# Designing a minibinder against a MaoC-like domain-containing protein

The target is a MaoC-like domain-containing protein from a Gammaproteobacteria bacterium.

Target sequence: MLEISSICLNRRASFQMALVDVKEGDEVVTDFWVTEEKILQFAELVGDFAPIHFDSEFARNKGFDDTIAHGLFTASFISGVLGNSLPGPESVINELTLKYHRPLYKGQTIQVRVSVQRVVHAVNAVYLAITIFEKSSSKKVVSGRVICSYPSEDT

Starting binder sequence: NEADDPANRALVDRLLKNSQARGIMYAGLLMMRRDGYSAEEQRRVVLEAAKQGPNLTMEYVRELMRRVRQ

The two are predicted to dock like this:
Amino acid sequence: MLEISSICLNRRASFQMALVDVKEGDEVVTDFWVTEEKILQFAELVGDFAPIHFDSEFARNKGFDDTIAHGLFTASFISGVLGNSLPGPESVINELTLKYHRPLYKGQTIQVRVSVQRVVHAVNAVYLAITIFEKSSSKKVVSGRVICSYPSEDT
Amino acid sequence: NEADDPANRALVDRLLKNSQARGIMYAGLLMMRRDGYSAEEQRRVVLEAAKQGPNLTMEYVRELMRRVRQ
């Protein structure tokens, strides 16, 4: 039986406990395998077919080893970690600031690390540090920060 | 196979002088590979797409992909 009210009861309790349970130093790390198919699906979704992402000769002429993933494709994995894990499903993103350090290539695995820097109870906000590493080399691909908040529930 | 018969290769090379058209065409080839298009179907889409020149769009490539499987 799929009832939204049953799910919502647990979510309401989880929402209040999630804000109380989120602490400075909390961290999650999640791996994502970067495939050509996922990059193609992203391009289809957002309409970005620039040759740097699909034409290996073009990319090599620009000094890359092969085609590179879209910067926003790489960043998109942050959304799943934030919403599913830390700070979790009762939160929303208010601000995202990123810096790109290295290209990402198809076939690589990335690790998305999210850690809580600060919890501001007065405004129900959580400040998080973001780092995305390429797993095999441990080299930084993206770094940044996120501000998430827990919206007030209006019942 | 020898997918690059001289006429098709020359047409594709002339078409893809525009960087944006190159990205679109290669993405279309990946879509067709993913979706199990035959080599002949891929050739027909590429040849029809080449006629658009620098004005090639992904929407038109998708339309060609639909037509070739009629």
């Amino acid at each position: 039986m799929l009832e939204i009210s049953s799910i919502c009861l647990n979510r309401r309790a989880s929402f209040q406990m999630a804000l109380v349970d989120v602490k400075e130093g909390d961290e999650v790390v999640t791996d994502f395998w970067v495939t050509e198919e996922k990059i193609l699906q992203f391009a289809e979704l957002v309409g970005d077919f620039a040759p740097i992402h699909f034409d290996s000769e073009f990319a090599r002429n620009k000094g890359f080893d092969d085609t590179i993933a879209h910067g926003l494709f790489t960043a998109s994995f942050i959304s799943g970690v934030l919403g599913n894990s830390l700070p979790g499903p009762e939160s929303v993103i208010n601000e995202l600031t990123l810096k790109y350090h290295r290209p990402l290539y198809k076939g690589q695995t990335i690790q998305v690390r999210v850690s809580v820097q600060r919890v501001v109870h007065a405004v129900n906000a959580v400040y998080l540090a973001i780092t995305i590493f390429e797993k095999s080399s441990s080299k930084k691909v993206v770094s940044g920060r996120v501000i998430c908040s827990y919206p007030s529930e209006d019942t | 196979n020898e997918a690059d018969d001289p006429a098709n290769r020359a047409l594709v090379d002339r078409l893809l002088k525009n960087s944006q058209a190159r990205g679109i065409m290669y993405a279309g080839l990946l879509m067709m590979r993913r979706d199990g298009y035959s080599a002949e179907e891929q050739r027909r889409v590429v040849l029809e797409a080449a006629k658009q020149g620098p004005n090639l769009t992904m929407e038109y490539v998708r339309e060609l992909m639909r037509r070739v499987r009629q």

All structures and binding effects described here come from computation, not experiment.

## L30M

What happens when L30, in the binder's helix 2, becomes methionine? The mutant is predicted to bind about as well as the template, the best design so far, which here is the starting binder. The leucine packs against the target's E36 and F54. Methionine is similarly hydrophobic and might do the same job, but the mutant cannot be placed on the target with confidence. The template keeps L30.

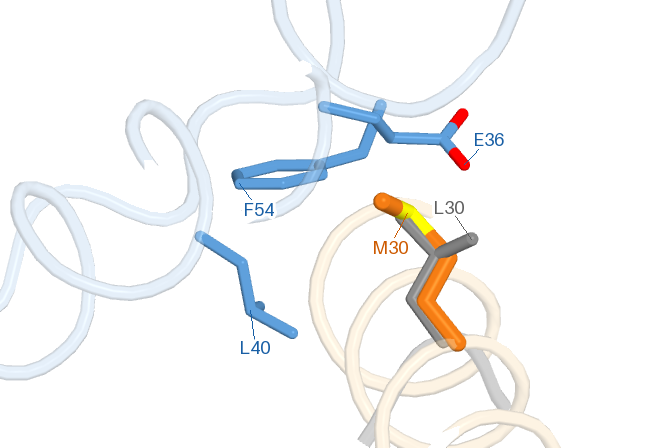
L30M beside the target's E36, L40 and F54, with the old side chain in gray, the new one in orange and target residues in blue. Here and below, any dashes link polar atoms that lie close in one sampled model; the text follows the consensus of the predictions, so the two can differ.

## R62K

Can lysine stand in for R62 in helix 4? The change is predicted to be neutral. Arginine forms a salt bridge with the target's E44, and lysine, also long and positively charged, preserves it. With no clear gain, R62 stays.

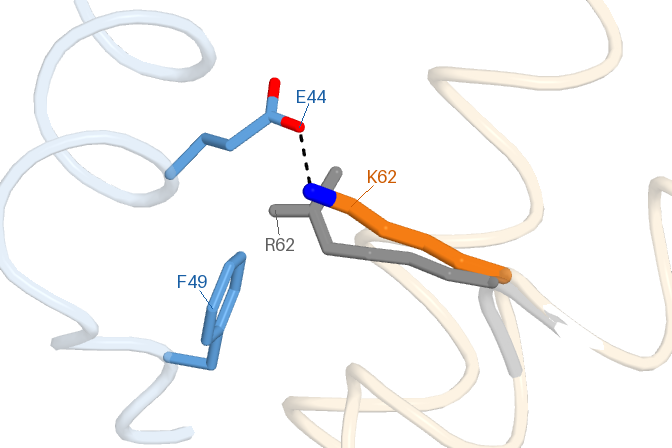
R62K with the target's E44 and F49.

## A27I

How does isoleucine fare at position 27 of helix 2? This mutant is predicted to bind worse. The template's alanine rests against the target's F49 and F54, while the isoleucine version has no reliable pose. A larger, branched side chain probably does not fit so close to these rings. A27 is kept.

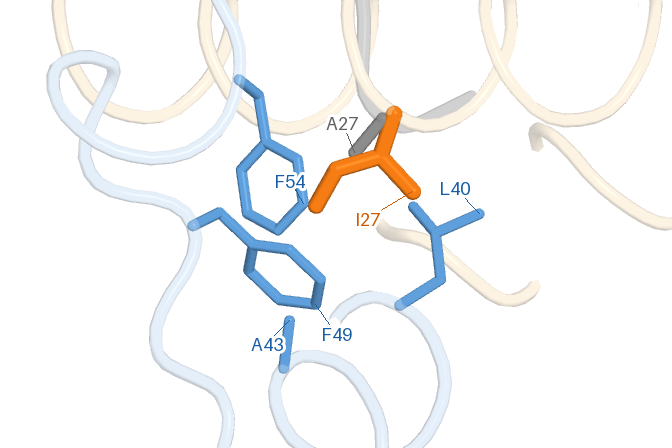
A27I near the target's L40, A43, F49 and F54.

## G23T

What does threonine do in place of G23, a turn earlier on the same helix? G23T is predicted to be deleterious. The glycine only grazes the target's F49, A50, P51 and F54, and the mutant's position on the target is uncertain. Threonine branches right beside the backbone, so it may crowd this spot or suit the helix poorly. The template is unchanged.

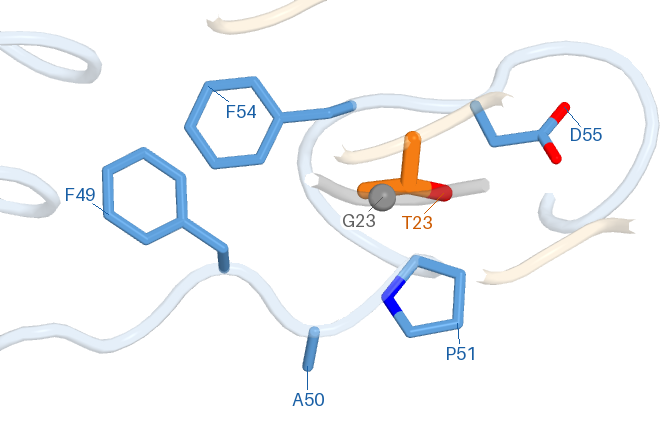
G23T with the target's F49, A50, P51, F54 and D55.

## A27E, R33Q and R62E

What follows from changing A27 and R33 in helix 2 together with R62 in helix 4? The mutant is predicted to bind worse, and its pose is unresolved. A27E puts a charge where alanine meets the target's F49 and F54. R62E replaces a salt bridge partner of the target's E44 with a like charge, and R33Q alters a residue with no stable contact. The new acids are plausible causes, but the effects cannot be separated. None of the changes is kept.

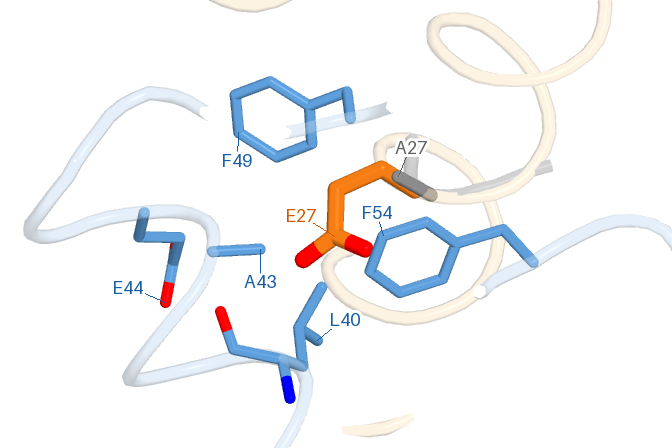
A27E, laid onto the template's pose, near the target's L40, A43, E44, F49 and F54.

## R62M

What if position 62 carries an uncharged methionine? Predicted binding stays about the same. Methionine cannot form arginine's salt bridge with the target's E44, which suggests that this bridge contributes little. The inference is tentative because the mutant has no dependable pose. The template retains R62.

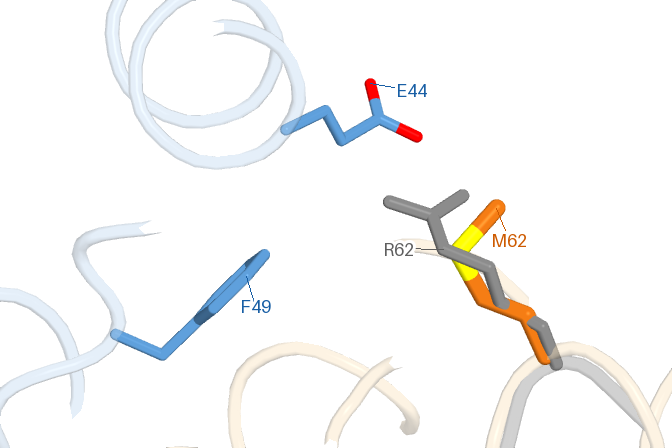
R62M with the target's E44 and F49.

## Q20H

Does histidine at position 20 of helix 2 make a difference? It is predicted to be neutral. The glutamine only brushes the target's F49, so there may be little to lose, and the modelled complex is too uncertain to show what histidine touches. Q20 remains.

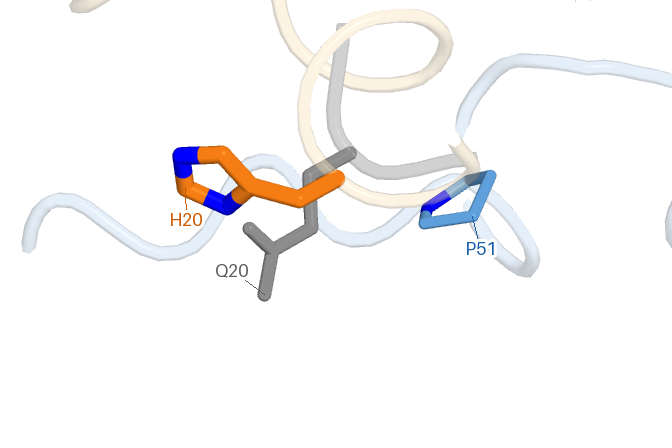
Q20H near the target's P51.

## N8L

What is the effect of leucine in place of N8, in helix 1? The mutant is predicted to bind far better. Neither side chain makes steady contact with the target, but new contacts appear on helix 2: the binder's S19 packs against the target's P51, and its R33 forms a salt bridge with the target's E36.

The effect therefore seems indirect. Leucine favors helices more than asparagine does and may steady the fold that presents helix 2, although the contacts do not establish this. The N8L mutant becomes the template.

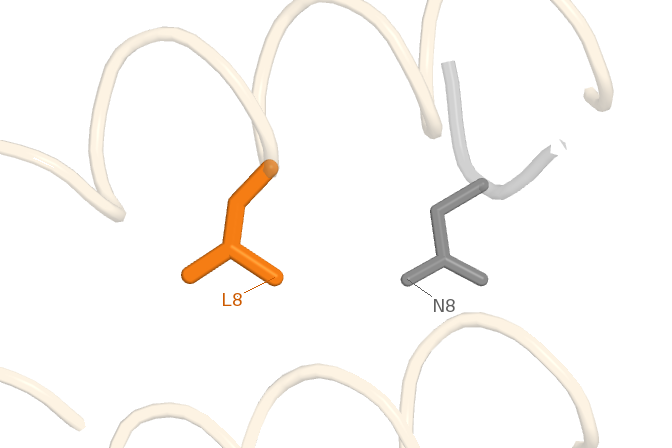
N8L, with the old binder laid onto the new pose and no target residue close enough to be drawn.

## Q52M

How does the new template respond to methionine at Q52, in helix 3? It is predicted to bind much as before. Neither residue holds a contact with the target, which fits the lack of an effect. Q52M is not carried forward.

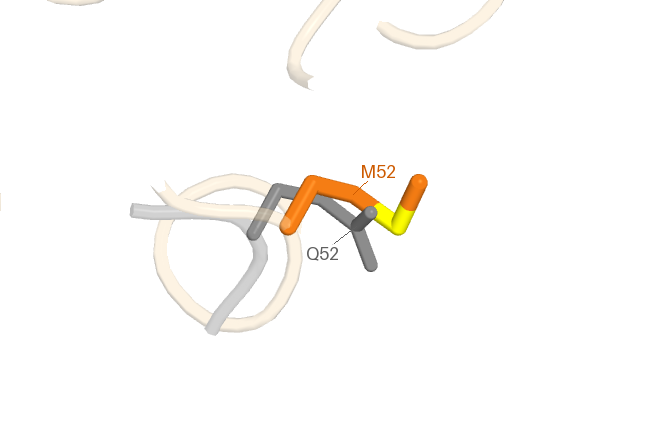
Q52M, with no target residue near enough to be shown.

## M31E

What happens when M31 in helix 2 becomes glutamate? This change is predicted to be strongly deleterious. Methionine lies against the target's L40, E44 and F49, and the mutant lacks a trustworthy pose. Glutamate would bring a negative charge up to hydrophobic side chains and to the acidic E44, probably spoiling the fit. M31 stays.

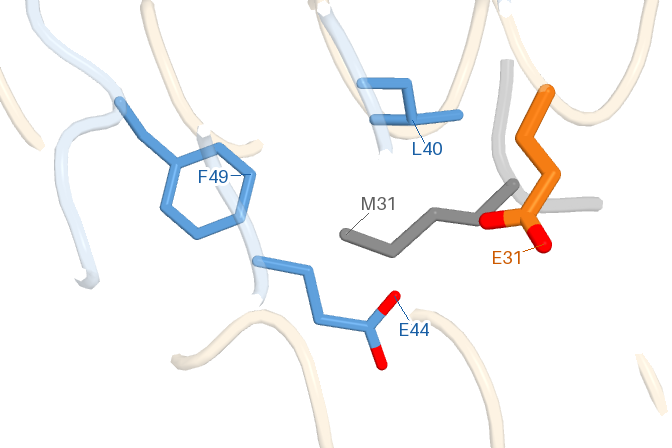
M31E with the target's L40, E44 and F49.

## R22E, I24L and L30V

How do these three helix 2 changes act together? The mutant is predicted to bind far worse, with no clear placement on the target. The template's R22 forms salt bridges with the target's D55 and E57, which glutamate would be expected to repel. L30 packs against the target's E36, L40 and F54, which a shorter valine may not reach, while I24 only skims the target's F49. The charge reversal is a natural suspect, but it is not tested alone. All three are set aside.

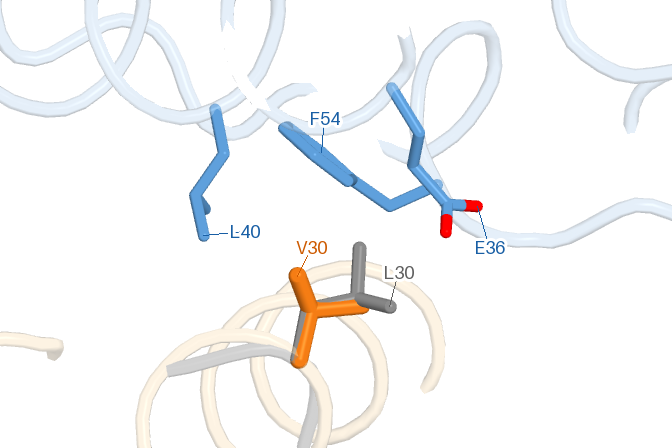
L30V, laid onto the template's pose, with the target's E36, L40 and F54.

## M58V

Can valine take the place of M58 in helix 4? The exchange is predicted to be neutral. Both side chains pack against the target's F49, so a smaller hydrophobic group appears to serve equally well here. The template keeps its methionine.

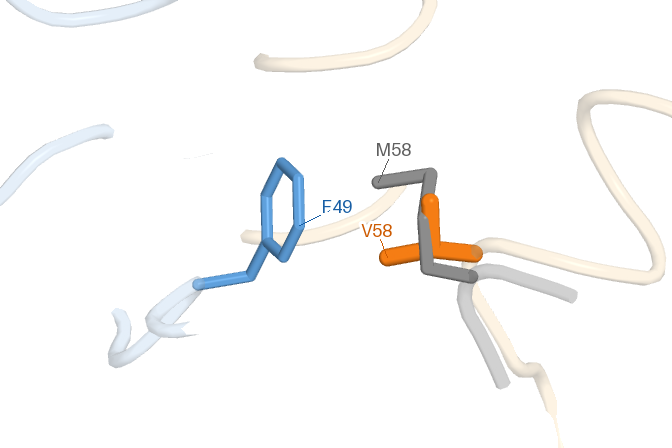
M58V beside the target's F49.

## M31L

What about leucine at position 31? M31L is predicted to bind far worse, and no convincing pose emerges. Leucine is hydrophobic like methionine, so that property alone does not seem enough for the surface formed by the target's L40, E44 and F49. Taken with M31E, the result suggests that this site needs methionine's slender, flexible shape as well as its nonpolar character. M31 is retained.

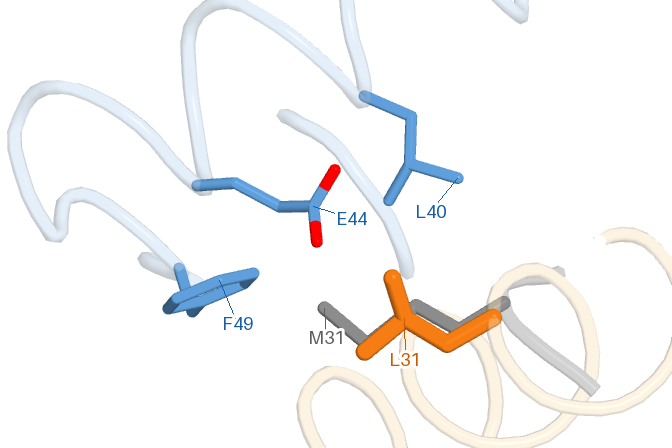
M31L with the target's L40, E44 and F49.

## A27Y

How does tyrosine behave at position 27? It is predicted to be strongly deleterious. An aromatic ring might seem a good partner for the target's F49 and F54, but alanine already reaches them with just a methyl group. The mutant's pose is uncertain, and as with isoleucine, lack of room is the likely problem. A27 stays.

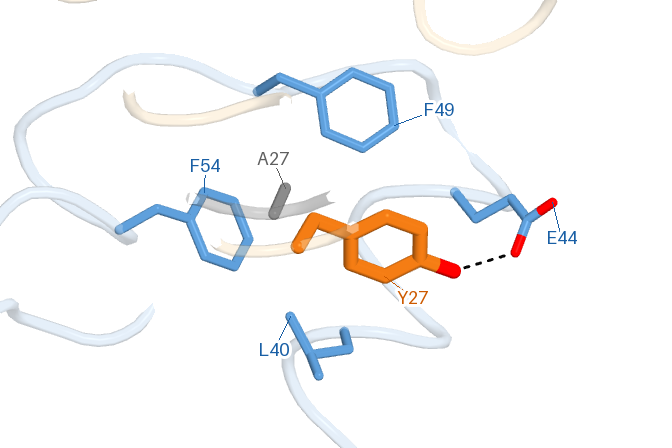
A27Y near the target's L40, E44, F49 and F54.

## Y26K

What does lysine do in place of Y26 in helix 2? The mutant is predicted to bind better. Tyrosine packs against the target's F54 and D55. Lysine keeps that packing and adds a salt bridge with D55, probably because its hydrocarbon stem can lie along the surface while its charged tip meets the acid. The gain comes even though the binder's D13 now sits near the target's D55, a pairing of like charges. Y26K joins N8L in the template.

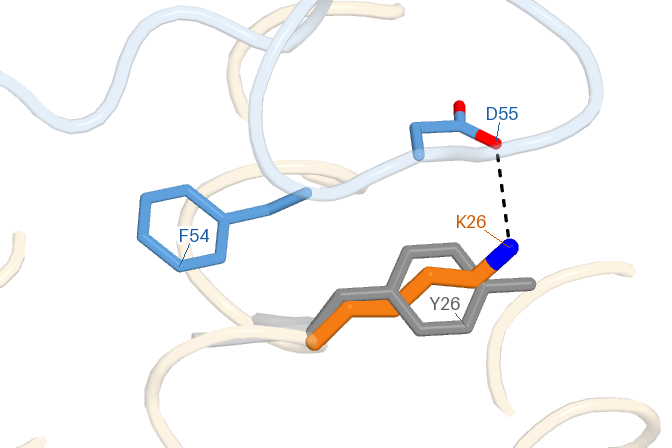
Y26K with the target's F54 and D55.

## R22L, A27S and L30W

What results from these three changes along helix 2? Together they are predicted to be strongly deleterious, and the complex cannot be modelled with confidence. R22L removes the charge that pairs with the target's D55 and E57. A27S sets a polar hydroxyl by the target's F49 and F54, and L30W puts a bulky ring where leucine fits against the target's E36, L40 and F54. Any of these could contribute, and the template takes none.

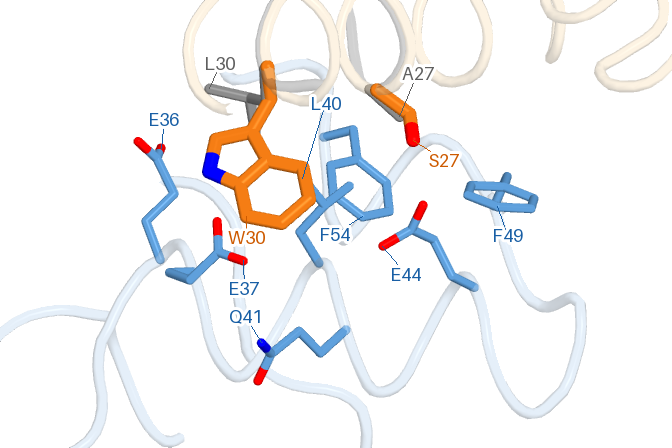
L30W and A27S, laid onto the template's pose, near the target's E36, L40, E44, F49 and F54.

## P6A, D13N and G23A

What happens when P6 and D13 in helix 1 change along with G23 in helix 2? This mutant is predicted to bind better. The template's D13 lies near the target's like-charged D55 and E57, whereas the neutral N13 hydrogen bonds to E57. A23 packs against the target's P51, which glycine only grazes, so a methyl group seems to fit where threonine may not. Position 6 has no steady contact either way.

Elsewhere, the binder's Q20 gains a hydrogen bond to the backbone of the target's F49, while K26 and R34 lose their packing against the target's F54 and E37, respectively. Relief of repulsion and a closer fit could both help, but no single change can be credited. All three enter the template.

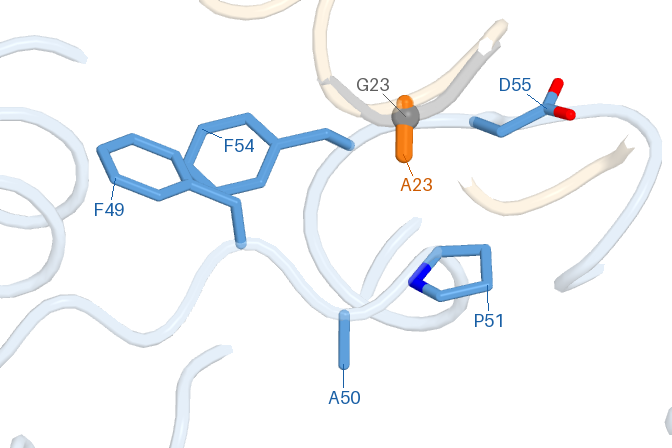
G23A with the target's F49, A50, P51, F54 and D55.

## N13Y, R22A and R62K

How does the template respond to this set of changes in helices 1, 2 and 4? The mutant is predicted to bind far worse. Y13 packs against the target's E57 instead of hydrogen bonding to it. A22 hardly reaches the target's D55, losing arginine's packing and salt bridge. Position 62 now makes only glancing contact with either side chain, and the binder's R34 regains packing against the target's E37.

Since R62K is predicted to be neutral on the starting binder, the lost polar contacts at 13 and 22 are the likelier causes, though their shares are unknown. The template stays as it is.

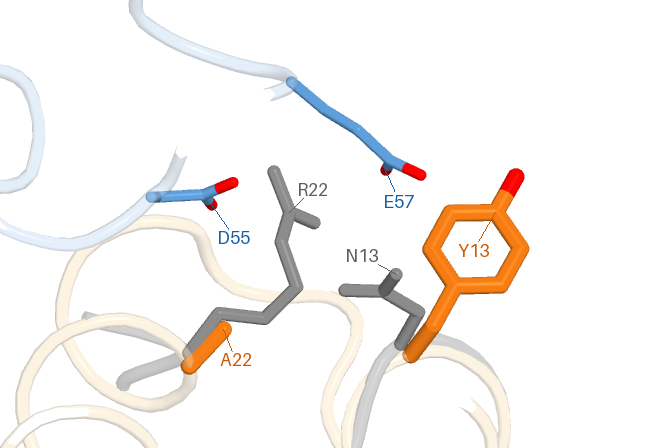
R22A and N13Y with the target's D55 and E57.

## R34F

What if R34 in helix 2 becomes phenylalanine? R34F is predicted to be deleterious. Arginine forms a salt bridge with the target's E44, while phenylalanine packs against the target's E36, E37 and L40. The binder's R22 and L30 also lose their packing against the target's D55 and L40, respectively. A ring on this largely acidic surface apparently does not make up for what is lost. R34 is kept.

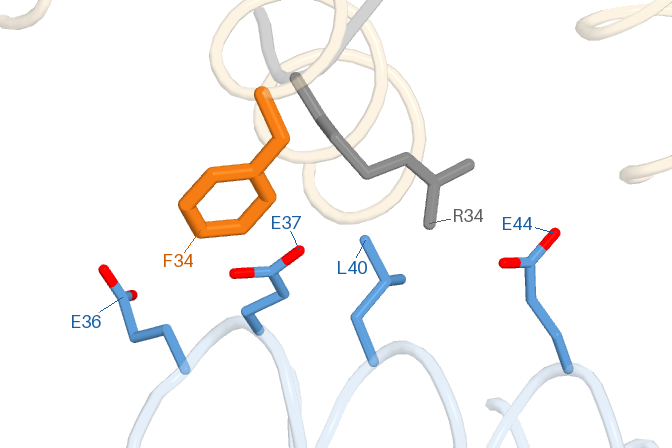
R34F with the target's E36, E37, L40 and E44.

## The final design

The best design carries P6A, N8L, D13N, G23A and Y26K. It is predicted to bind far better than the starting binder, and its interface is modelled with confidence.

Final binder sequence: NEADDAALRALVNRLLKNSQARAIMKAGLLMMRRDGYSAEEQRRVVLEAAKQGPNLTMEYVRELMRRVRQ

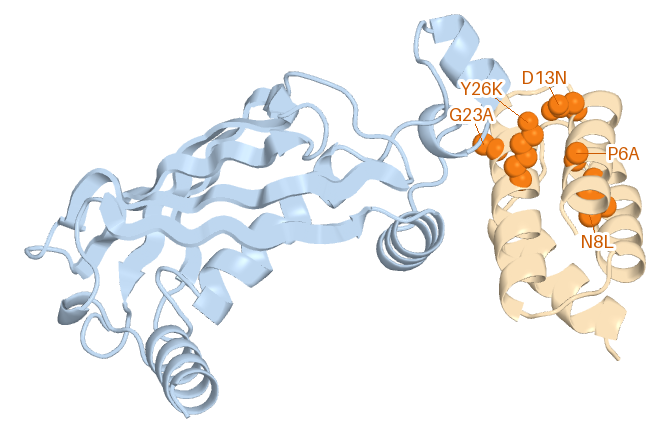
The final complex, with the target in pale blue, the binder in pale orange and the side chains that differ from the start as orange spheres.

## What this target wants from a binder

The predictions favor a helix that lays closely fitted nonpolar side chains on the target's L40, F49, P51 and F54. On the binder, this means alanine at 27, methionine at 31, leucine or perhaps methionine at 30, and a small residue such as alanine at 23. The binder's S19 extends the packing to the target's P51 and F58, and Q20 hydrogen bonds to the backbone of the target's F49. Methionine or valine at binder position 58 can cover that residue's side chain.

Around this patch the target is acidic, and the predictions favor positive or neutral polar partners. The binder's R22 and K26 pair with the target's D55, R33 with E36, and R34 with E44, while N13 hydrogen bonds to the target's E57. Binder position 62 appears more tolerant. Away from the interface, leucine at binder position 8 brings a large predicted gain, possibly by supporting the fold.

The predictions argue against bulk at binder position 27, threonine at 23, glutamate or even leucine at 31, and phenylalanine at 34. Removing R22 or placing acids opposite the target's own also looks unfavorable, although that evidence comes mostly from mutants with several changes.